Q: What surface of the target does this antibody Fv cover? The target is a HicB family antitoxin from a type II toxin-antitoxin system of Aliikangiella.

Target sequence: MLIYKGFIGQIDYDSETHRLVGEVVNSVDLLEFDGNSAEEIKLNFQRCVDEYLDFQKEMIGVSPTPFVGNFTICLSTDKQDKVIKAAQSQGESVSHWLNRRVDSYLSRYFSKKIA

Starting design: VH: EVQLQESGPSLVKPSQTLSLTCSVTGDLGFSNYHSWIRKFPGNKLEYMGYISYGGRTKYHPSLKSRISITRDTSKNQYYLQLNSVTTEDTATYYCARFLLVYWGQGTSVTVSS VL: DIVLTQSPATLSVTPGDSVSLSCRASQSVGEGLHWYQQKSHESPRLLIKYAMYLISGIPSRFSGSGSGTDFTLSINSVETEDFGMYFCQQSYKRPLTFGGGTKLEIK

Modelled complex:
Amino acid sequence: MLIYKGFIGQIDYDSETHRLVGEVVNSVDLLEFDGNSAEEIKLNFQRCVDEYLDFQKEMIGVSPTPFVGNFTICLSTDKQDKVIKAAQSQGESVSHWLNRRVDSYLSRYFSKKIA
Amino acid sequence: EVQLQESGPSLVKPSQTLSLTCSVTGDLGFSNYHSWIRKFPGNKLEYMGYISYGGRTKYHPSLKSRISITRDTSKNQYYLQLNSVTTEDTATYYCARFLLVYWGQGTSVTVSS
Amino acid sequence: DIVLTQSPATLSVTPGDSVSLSCRASQSVGEGLHWYQQKSHESPRLLIKYAMYLISGIPSRFSGSGSGTDFTLSINSVETEDFGMYFCQQSYKRPLTFGGGTKLEIK
């Protein structure tokens, strides 16, 4: 399992082609990558994510953020209003806005614990 | 400035195989899928399937038994093969790339005896 | 499969009118709903991605709203070049599906 900029890449082995194959499991869009070695598939995953983010920013002015499934959270009315206004000010959905903030925190958190 | 162009026969007989080519110019980058979409008479659109950069394919379940999407990366060409066609396969066929942002002009295919 | 139901099937208007086109999903698609325009003898053109994000180069008279199951494409002051078909498309769940379309035609 690979992690890059909040995106999660799940890797499998394709015995028919003898390649490592991968899929991003927490993106809104279908993103796949592959490689012939652990090093190559890691680089290709990062390249796939970078190109996806750059392309979307070019097309719509924002980069999509990743997500993993759906779950319900309870926020106070005041926090809900602030989140809605913040997302609108950046031209994003509430879901997209929130996912980006959580991803930023988790990236720092796991960078300290893993690296 | 990605450009896509579909080509192939405009008339195919029932029970034959429909073979189409999508030629791509302008962006030969690493990322993204090459998709085939068709539009039936009456303006109904169907996403047929895709081939990924690594050659993995995913097909609409209703077509899975008769569809094949392949490629030649050295020519930057992508191919659609649809076996055992019927008159219900009469449609305009499109190729598209970059999450359905870039579309070809489409090629009209009639299945008729 | 997620079914997208567009309404009305046909919308007849005079240039200068403002219109709204509806797309309803059979189950929640979050914000994974996109809008395309297709004019006669042309390929589909992406107008709006992720329910509300206007594609670069698309006129600002187009806008989108909604989330979950109910989505709207709005055209403020329709121009003659806007007549044609409009399709919604969801990318939330495989297989990717399109709505049946709304034809925008001159009254």
């Amino acid at each position: 399992m690979l992690i890059y900029k909040g995106f999660i890449g799940q890797i499998d082995y394709d015995s028919e082609t003898h390649r490592l194959v991968g899929e991003v499991v927490n993106s809104v869009d279908l993103l796949e990558f592959d490689g012939n070695s652990a090093e190559e598939i890691k680089l290709n995953f990062q390249r796939c994510v970078d190109e996806y983010l750059d392309f979307q920013k070019e097309m719509i002015g924002v980069s999509p953020t990743p997500f993993v499934g759906n779950f319900t959270i309870c926020l106070s009315t005041d926090k809900q209003d602030k989140v809605i206004k913040a997302a609108q000010s950046q031209g994003e959905s509430v879901s997209h806005w929130l996912n980006r903030r959580v991803d930023s925190y988790l990236s720092r958190y796991f960078s300290k614990k893993i690296a | 400035e990605v450009q896509l162009q579909e080509s192939g026969p405009s008339l195919v007989k029932p029970s034959q195989t429909l073979s189409l080519t999508c030629s791509v110019t302008g962006d030969l980058g690493f990322s993204n899928y090459h998709s085939w979409i068709r539009k039936f008479p009456g303006n109904k659109l169907e996403y047929m399937g895709y081939i990924s950069y690594g050659g993995r394919t995913k097909y609409h379940p209703s077509l899975k038994s008769r569809i094949s999407i392949t490629r030649d990366t050295s020519k930057n060409q992508y191919y659609l093969q649809l076996n055992s066609v019927t008159t219900e396969d009469t449609a305009t066929y499109y190729c598209a790339r970059f999450l359905l942002v870039y579309w070809g002009q489409g090629t009209s295919v009639t299945v008729s005896s | 499969d997620i079914v997208l139901t567009q309404s009305p099937a046909t919308l007849s208007v005079t240039p200068g009118d403002s219109v709204s086109l509806s797309c309803r999903a059979s189950q929640s698609v979050g914000e994974g709903l996109h809008w395309y325009q297709q004019k006669s003898h042309e390929s589909p053109r992406l107008l709006i991605k992720y329910a509300m994000y206007l594609i670069s180069g698309i006129p600002s008279r187009f806008s989108g709203s909604g989330s979950g199951t109910d989505f709207t494409l709005s055209i403020n002051s329709v121009e003659t070049e806007d007549f044609g078909m409009y399709f919604c498309q969801q990318s939330y769940k495989r297989p990717l599906t399109f709505g049946g379309g709304t034809k925008l035609e001159i009254k």

A: It covers a strand, the loop leading into it and a neighboring helix. The loop and strand display target Asp29, Leu30 and Glu32, and the helix displays Glu51, Tyr52, Phe55 and Met59, so the surface mixes acidic and hydrophobic side chains. Every structure and binding outcome here is computed, and none is measured. Numbering runs sequentially along each chain, with no antibody numbering scheme.

Q: Does light-chain I55L reduce predicted affinity for the target?

A: No, it seems steady. In CDR-L2, isoleucine rests against target Met59, and leucine reaches both Met59 and Ile60. The two isomers apparently suit this hydrophobic patch equally, and the starting design stays.

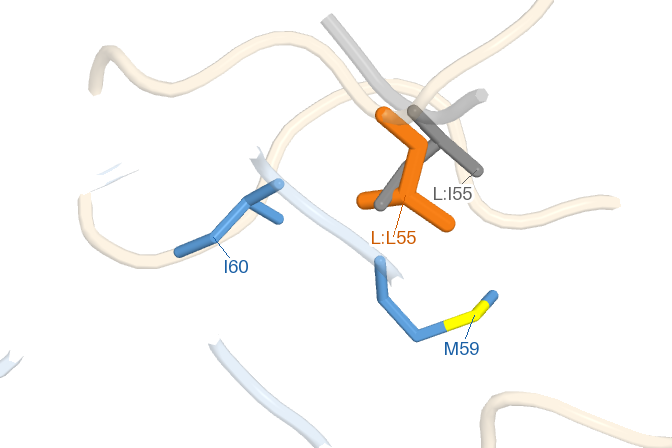
Light-chain I55L beside target Met59 and Ile60, with the old side chain gray, the new one orange and target residues blue. Here and below, any dashes link polar atoms that lie close in one sampled model; some don't hold up in repeat predictions, and the text doesn't count them.

Q: Is heavy-chain K58R a predicted gain, a loss or neutral?

A: Neutral. This CDR-H2 lysine has no consistent partner, whereas arginine forms a salt bridge with target Glu32. The charges match, but the cost of desolvating them may cancel the benefit. Lysine stays.

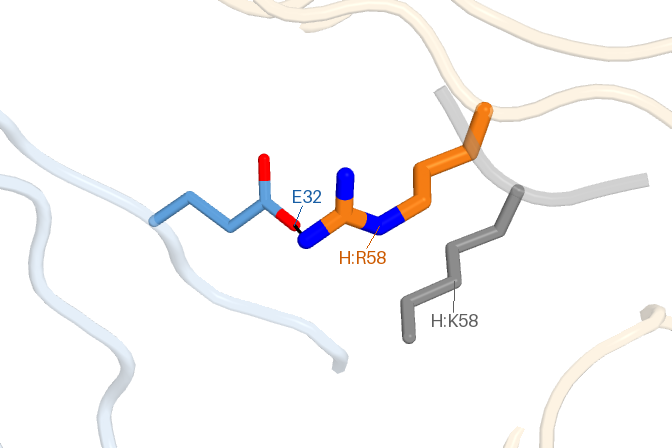
Heavy-chain K58R near target Glu32.

Q: Does the variant with heavy-chain Y33R, S52L and F98S enhance predicted binding?

A: Yes, greatly, and it becomes the best design so far. In CDR-H1, Arg33 keeps tyrosine's hydrogen bond to the target Leu30 backbone and brings positive charge to an acidic area. In CDR-H2, Leu52 trades serine's hydrogen bond to target Glu32 for close contact along Glu32, Phe33 and Asp34. In CDR-H3, Ser98 still touches target Phe55. A closer fit along the strand is plausible, but no single substitution can take the credit.

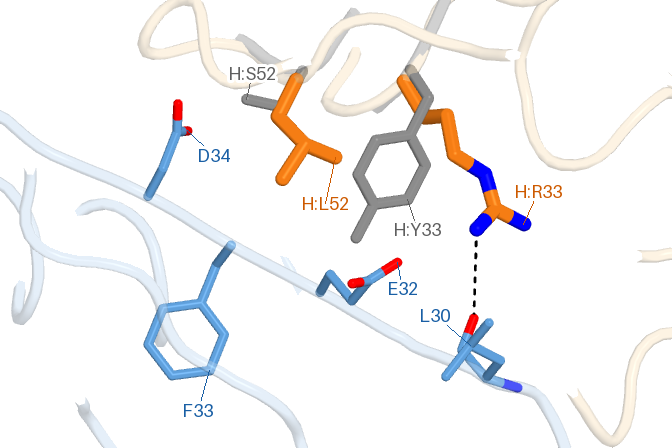
Heavy-chain Y33R and S52L beside target Leu30, Glu32, Phe33 and Asp34, with the old binder overlaid on the new pose.

Q: Does predicted binding rise after heavy-chain L99F?

A: Yes, it rises, making this the best design so far. The CDR-H3 leucine touches target Leu31 and Tyr52, while phenylalanine lies against Glu51, Tyr52 and Phe55. Its broad ring probably fits the aromatic helix face better. Heavy-chain Arg33 also takes over a salt bridge to target Glu32 from heavy-chain Lys58.

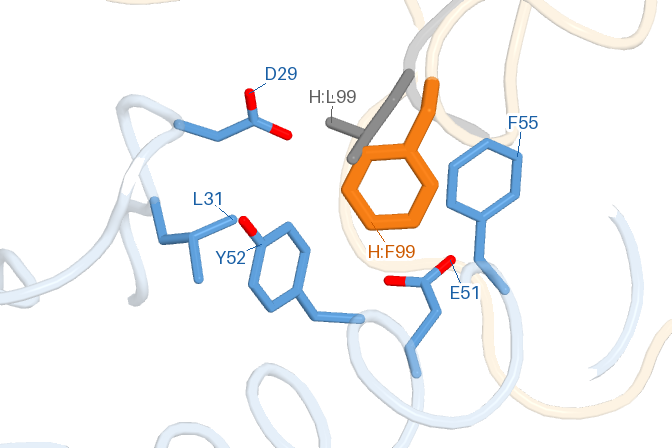
Heavy-chain L99F near target Glu51, Tyr52 and Phe55, with the old binder overlaid on the new pose.

Q: Is it correct to expect light-chain S56L to outperform the best design so far?

A: No, the predictions are on par. Both residues make a backbone-to-backbone hydrogen bond from CDR-L2 to target Met59. Leucine also leans on that methionine, apparently to little effect, so serine stays.

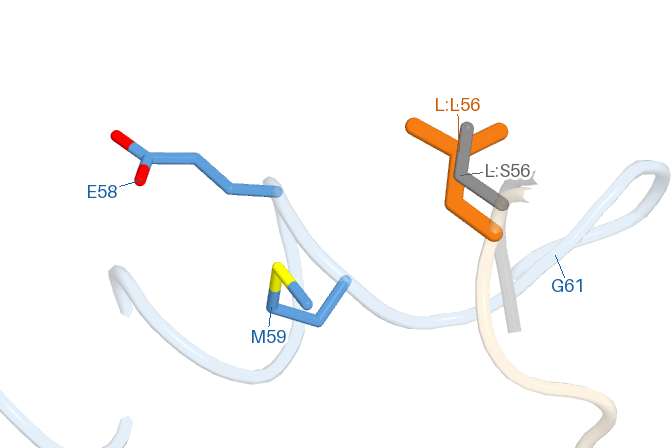
Light-chain S56L beside target Glu58, Met59 and Gly61.

Q: Does light-chain S56Y reduce predicted affinity?

A: No, it seems unchanged. Tyrosine preserves the bond to target Met59 and adds no contact. This position appears to work through its backbone, and serine again stays.

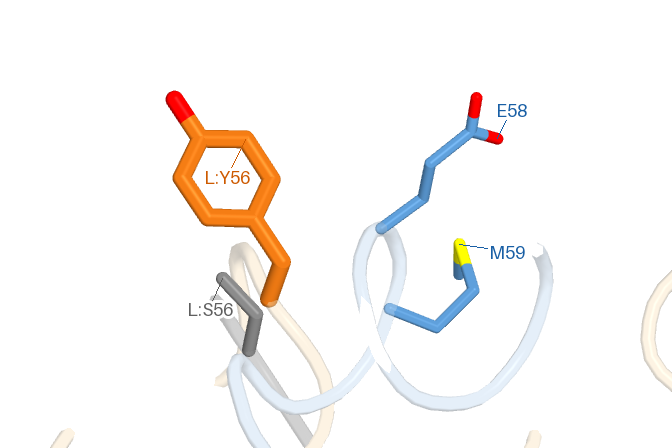
Light-chain S56Y beside target Glu58 and Met59.

Q: How would you label light-chain Y53I, I55L and R94K together: gain, loss or neutral?

A: A predicted loss, so none is kept. In CDR-L2, Ile53 retains target Ile60 and picks up Val62, but gives up tyrosine's contacts with Ser63 and Phe67. Leu55 only grazes target Met59 and Ile60, and light-chain Tyr50 leaves target Phe55. In CDR-L3, Lys94 preserves arginine's salt bridge to target Glu32. The fit against the helix may loosen, though I55L alone is neutral in the starting design and the cause is unresolved.

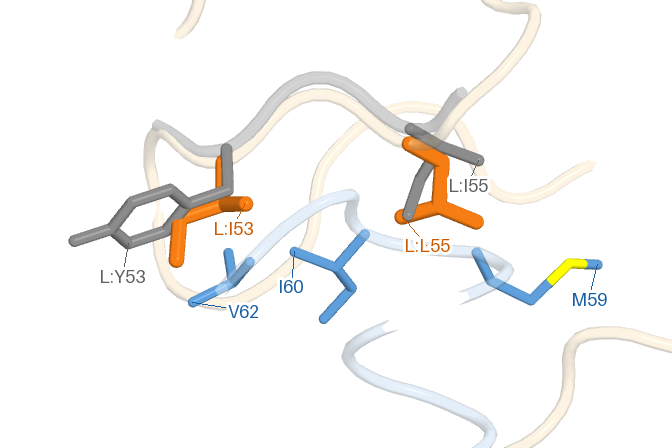
Light-chain Y53I and I55L near target Met59, Ile60 and Val62, with the old binder overlaid on the new pose.

Q: Does heavy-chain L52K enhance binding in the predictions?

A: No, it reduces it sharply, and leucine stays. Leucine spans target Glu32, Phe33 and Asp34, whereas lysine contacts just Glu32, hydrogen bonding to its backbone. Heavy-chain Asn32 also loses its hydrogen bonds to target Glu32 and Glu51. Despite the nearby acids, this spot seems to favor a nonpolar side chain lying along the strand.

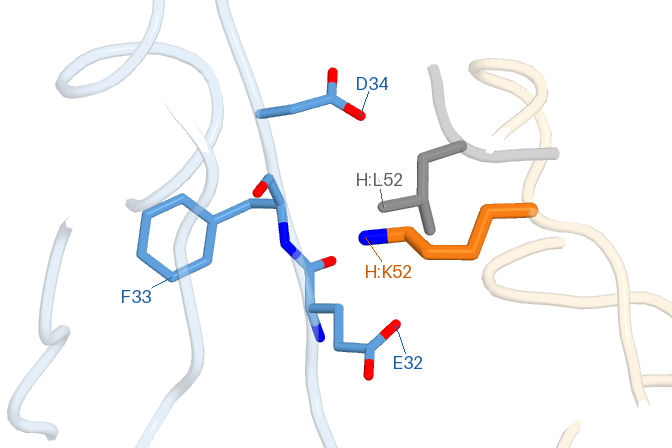
Heavy-chain L52K beside target Glu32, Phe33 and Asp34.

Q: Is binding expected to rise after light-chain E31K?

A: No, it stays flat. The CDR-L1 glutamate touches target Phe67, and lysine merely brushes Val28. Neither forms a salt bridge, which may be why reversing the charge matters little. Glutamate stays.

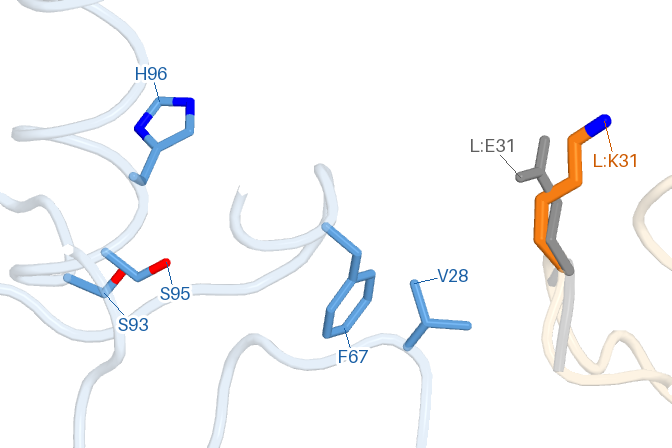
Light-chain E31K near target Val28 and Phe67.

Q: Would heavy-chain F30A and F99I with light-chain S56F outperform the best design so far?

A: No, the variant is predicted to do far worse and is dropped. In CDR-H1, heavy-chain Phe30 covers target Arg47 and Glu51, but alanine scarcely reaches Glu51. Heavy-chain Ile99 keeps target Tyr52 while losing Glu51 and Phe55, and the salt bridge from heavy-chain Arg33 disappears. Light-chain Phe56 keeps the backbone bond to target Met59 and nestles against it. Since that position tolerates leucine and tyrosine, removing the heavy-chain rings from the helix is the likelier cause, though their shares are unknown.

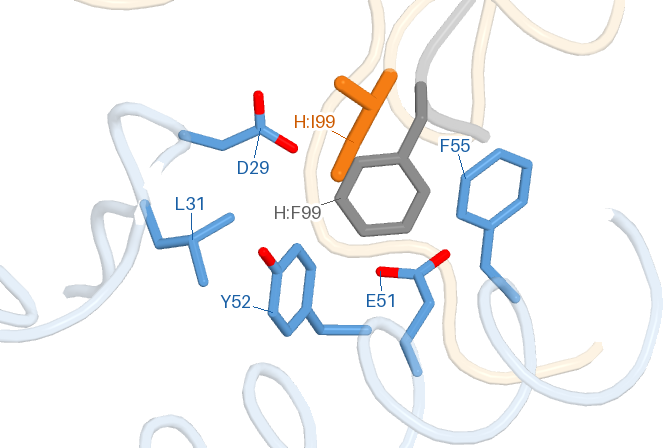
Heavy-chain F99I near target Glu51, Tyr52 and Phe55.

Q: Do heavy-chain G55Q and R56I reduce predicted affinity?

A: No, it seems steady, and neither is kept. Both CDR-H2 positions retain their backbone hydrogen bonds to target Asp34. Isoleucine loses arginine's salt bridge to target Asp14, but still touches Val21 and Asp34 and adds Arg19. That salt bridge looks dispensable.

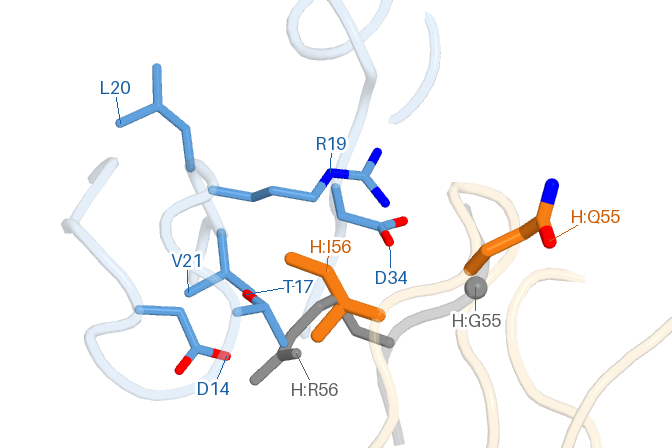
Heavy-chain R56I and G55Q near target Asp14, Arg19, Val21 and Asp34.

Q: Is heavy-chain R56A with light-chain G32L a gain, a loss or neutral?

A: A predicted gain, and now the best design so far. Alanine gives up target Asp14 and Val21 but stays against Asp34, backbone bond intact, and heavy-chain Gly54 gains a backbone hydrogen bond to target Asn36. In CDR-L1, leucine presses against target Val28 and Asp29, which glycine hardly reaches. The smaller alanine may let CDR-H2 settle, or leucine may fill a gap; this variant cannot separate the two.

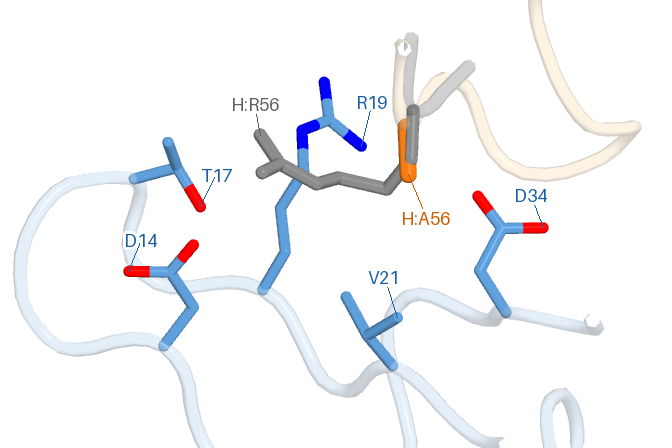
Heavy-chain R56A near target Asp14, Arg19, Val21 and Asp34.

Q: Does heavy-chain Y53K with light-chain L32I and Y53D enhance predicted binding?

A: No, it is essentially unaltered, and none is kept. Heavy-chain Lys53 meets target Asn44, which tyrosine only skims. Light-chain Ile32 keeps target Val28 but loses Asp29, and light-chain Asp53 touches target Ile60 as tyrosine does. These positions seem tolerant, unless opposing effects cancel.

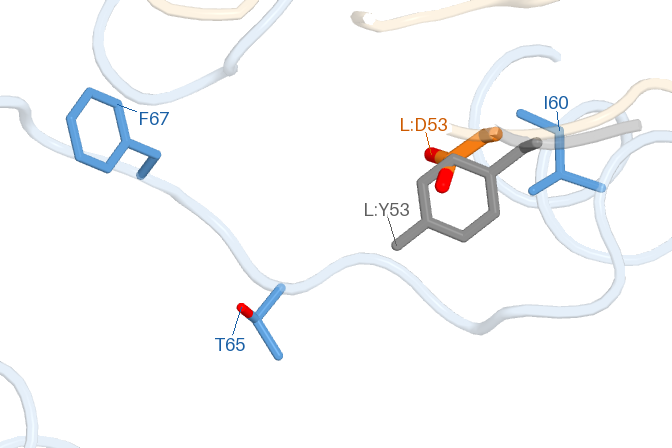
Light-chain Y53D near target Ile60, Thr65 and Phe67.

Q: Does predicted binding rise after heavy-chain N32K?

A: No, it falls, so asparagine stays. This CDR-H1 residue links strand and helix, hydrogen bonding to the target Glu32 backbone and, through its own backbone, to Glu51. Lysine loses both links, and neighboring heavy-chain Ser31 loses its bond to target Glu51. A compact polar group seems more useful here than a long positive one.

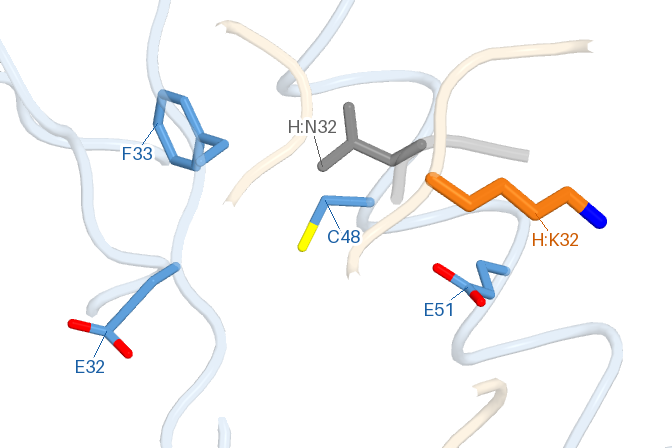
Heavy-chain N32K among target Glu32, Phe33, Cys48 and Glu51.

Q: Is it correct to expect heavy-chain N32E with L52I to outperform the best design so far?

A: No, it is predicted to underperform and is dropped. Glutamate keeps the bond to the target Glu32 backbone and touches Cys48, but loses the Glu51 bond and puts negative charge near the target's Glu32 side chain. Isoleucine covers the same strand residues as leucine. Repulsion and the lost bond are plausible causes, although isoleucine's shape could contribute.

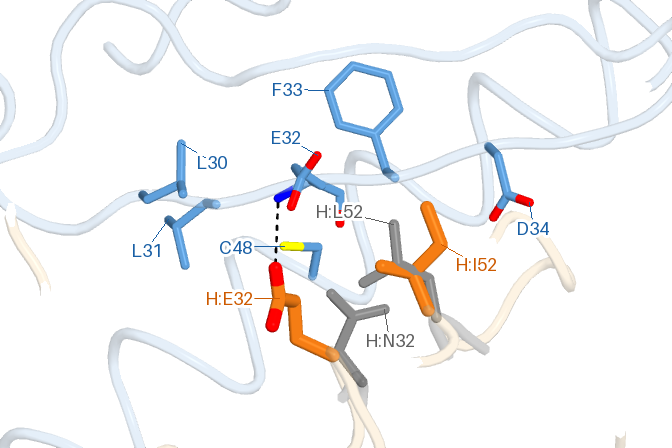
Heavy-chain N32E and L52I near target Glu32, Phe33, Asp34 and Cys48, with the old binder overlaid on the new pose.

Q: Do light-chain L32N and S91G reduce predicted affinity?

A: No, it seems steady, and neither is kept. Asparagine replaces leucine's contacts on the target loop with a hydrogen bond to the Val28 backbone. In CDR-L3, glycine loses serine's hydrogen bond to target Asp29. The new bond may offset the old, or neither may matter much.

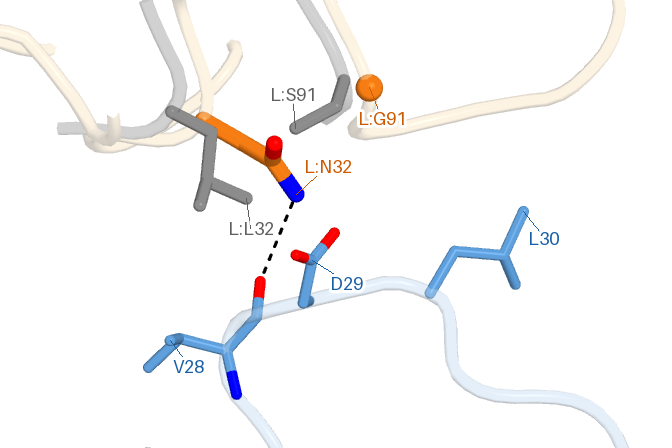
Light-chain L32N and S91G beside target Val28, Asp29 and Leu30.

Q: Is light-chain L32D a gain, a loss or neutral?

A: Neutral in the predictions, and leucine stays. Aspartate loses the snug contact with target Val28 and Asp29 and puts a like charge near Asp29, so the contacts do not explain the tolerance. It hints that the earlier gain owes more to heavy-chain R56A than to this leucine.

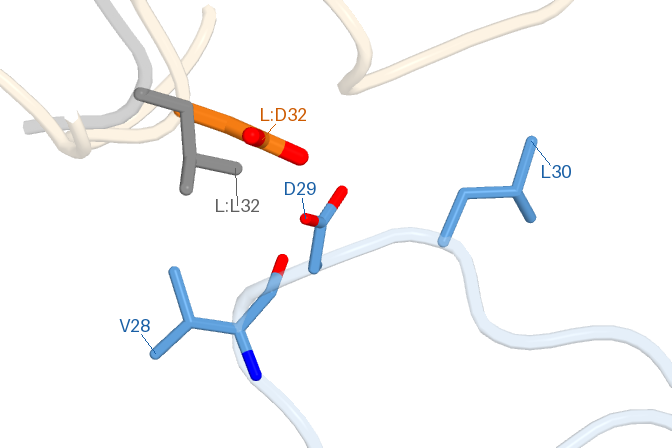
Light-chain L32D beside target Val28, Asp29 and Leu30.

Q: Does heavy-chain G55L with light-chain L96F enhance predicted binding?

A: No, it is about the same, and neither is kept. Heavy-chain Leu55 preserves the backbone bond to target Asp34. In CDR-L3, phenylalanine sits against target Leu30, which leucine just grazes. Meanwhile heavy-chain Ser31 and Gly54 lose hydrogen bonds to target Glu51 and Asn36, respectively, perhaps offsetting the added contact.

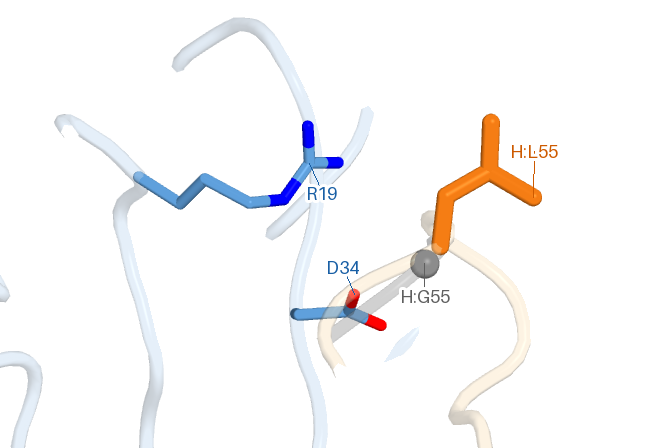
Heavy-chain G55L near target Arg19 and Asp34.

Q: Which design is best overall?

A: The one carrying heavy-chain Y33R, S52L, R56A, F98S and L99F with light-chain G32L. It is predicted to bind far better than the start, with a confidently modelled interface.

Final design: VH: EVQLQESGPSLVKPSQTLSLTCSVTGDLGFSNRHSWIRKFPGNKLEYMGYILYGGATKYHPSLKSRISITRDTSKNQYYLQLNSVTTEDTATYYCARSFLVYWGQGTSVTVSS VL: DIVLTQSPATLSVTPGDSVSLSCRASQSVGELLHWYQQKSHESPRLLIKYAMYLISGIPSRFSGSGSGTDFTLSINSVETEDFGMYFCQQSYKRPLTFGGGTKLEIK

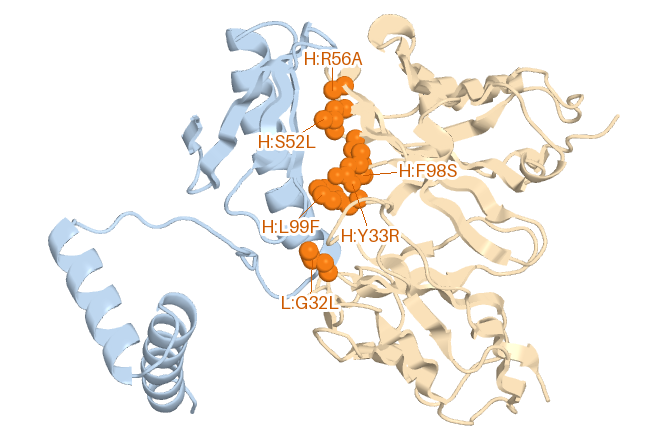
The final complex, with the target pale blue, the binder pale orange and side chains that differ from the start as orange spheres.

Q: What does this target want from a binder?

A: The predictions favor a heavy chain that grips both strand and helix. That means an aromatic ring at heavy-chain position 99 against target Tyr52 and Phe55, nonpolar leucine at 52 along the strand, and compact, neutral asparagine at 32 linking the two. Heavy-chain Arg33 and light-chain Arg94 pair with target Glu32. The backbone of heavy-chain positions 54 to 56 holds target Asp34, and alanine at 56 may help it sit well.

The light chain covers the target loop and the Met59 and Ile60 patch, but its positions 31, 32 and 56 accept varied side chains, and extra contacts there bring no clear reward. The predictions disfavor lysine at heavy-chain 32 or 52, probably glutamate at 32, and removing the heavy-chain rings at 30 and 99 together. Although the surface is acidic, positive charge should not displace a close fit or an existing hydrogen bond.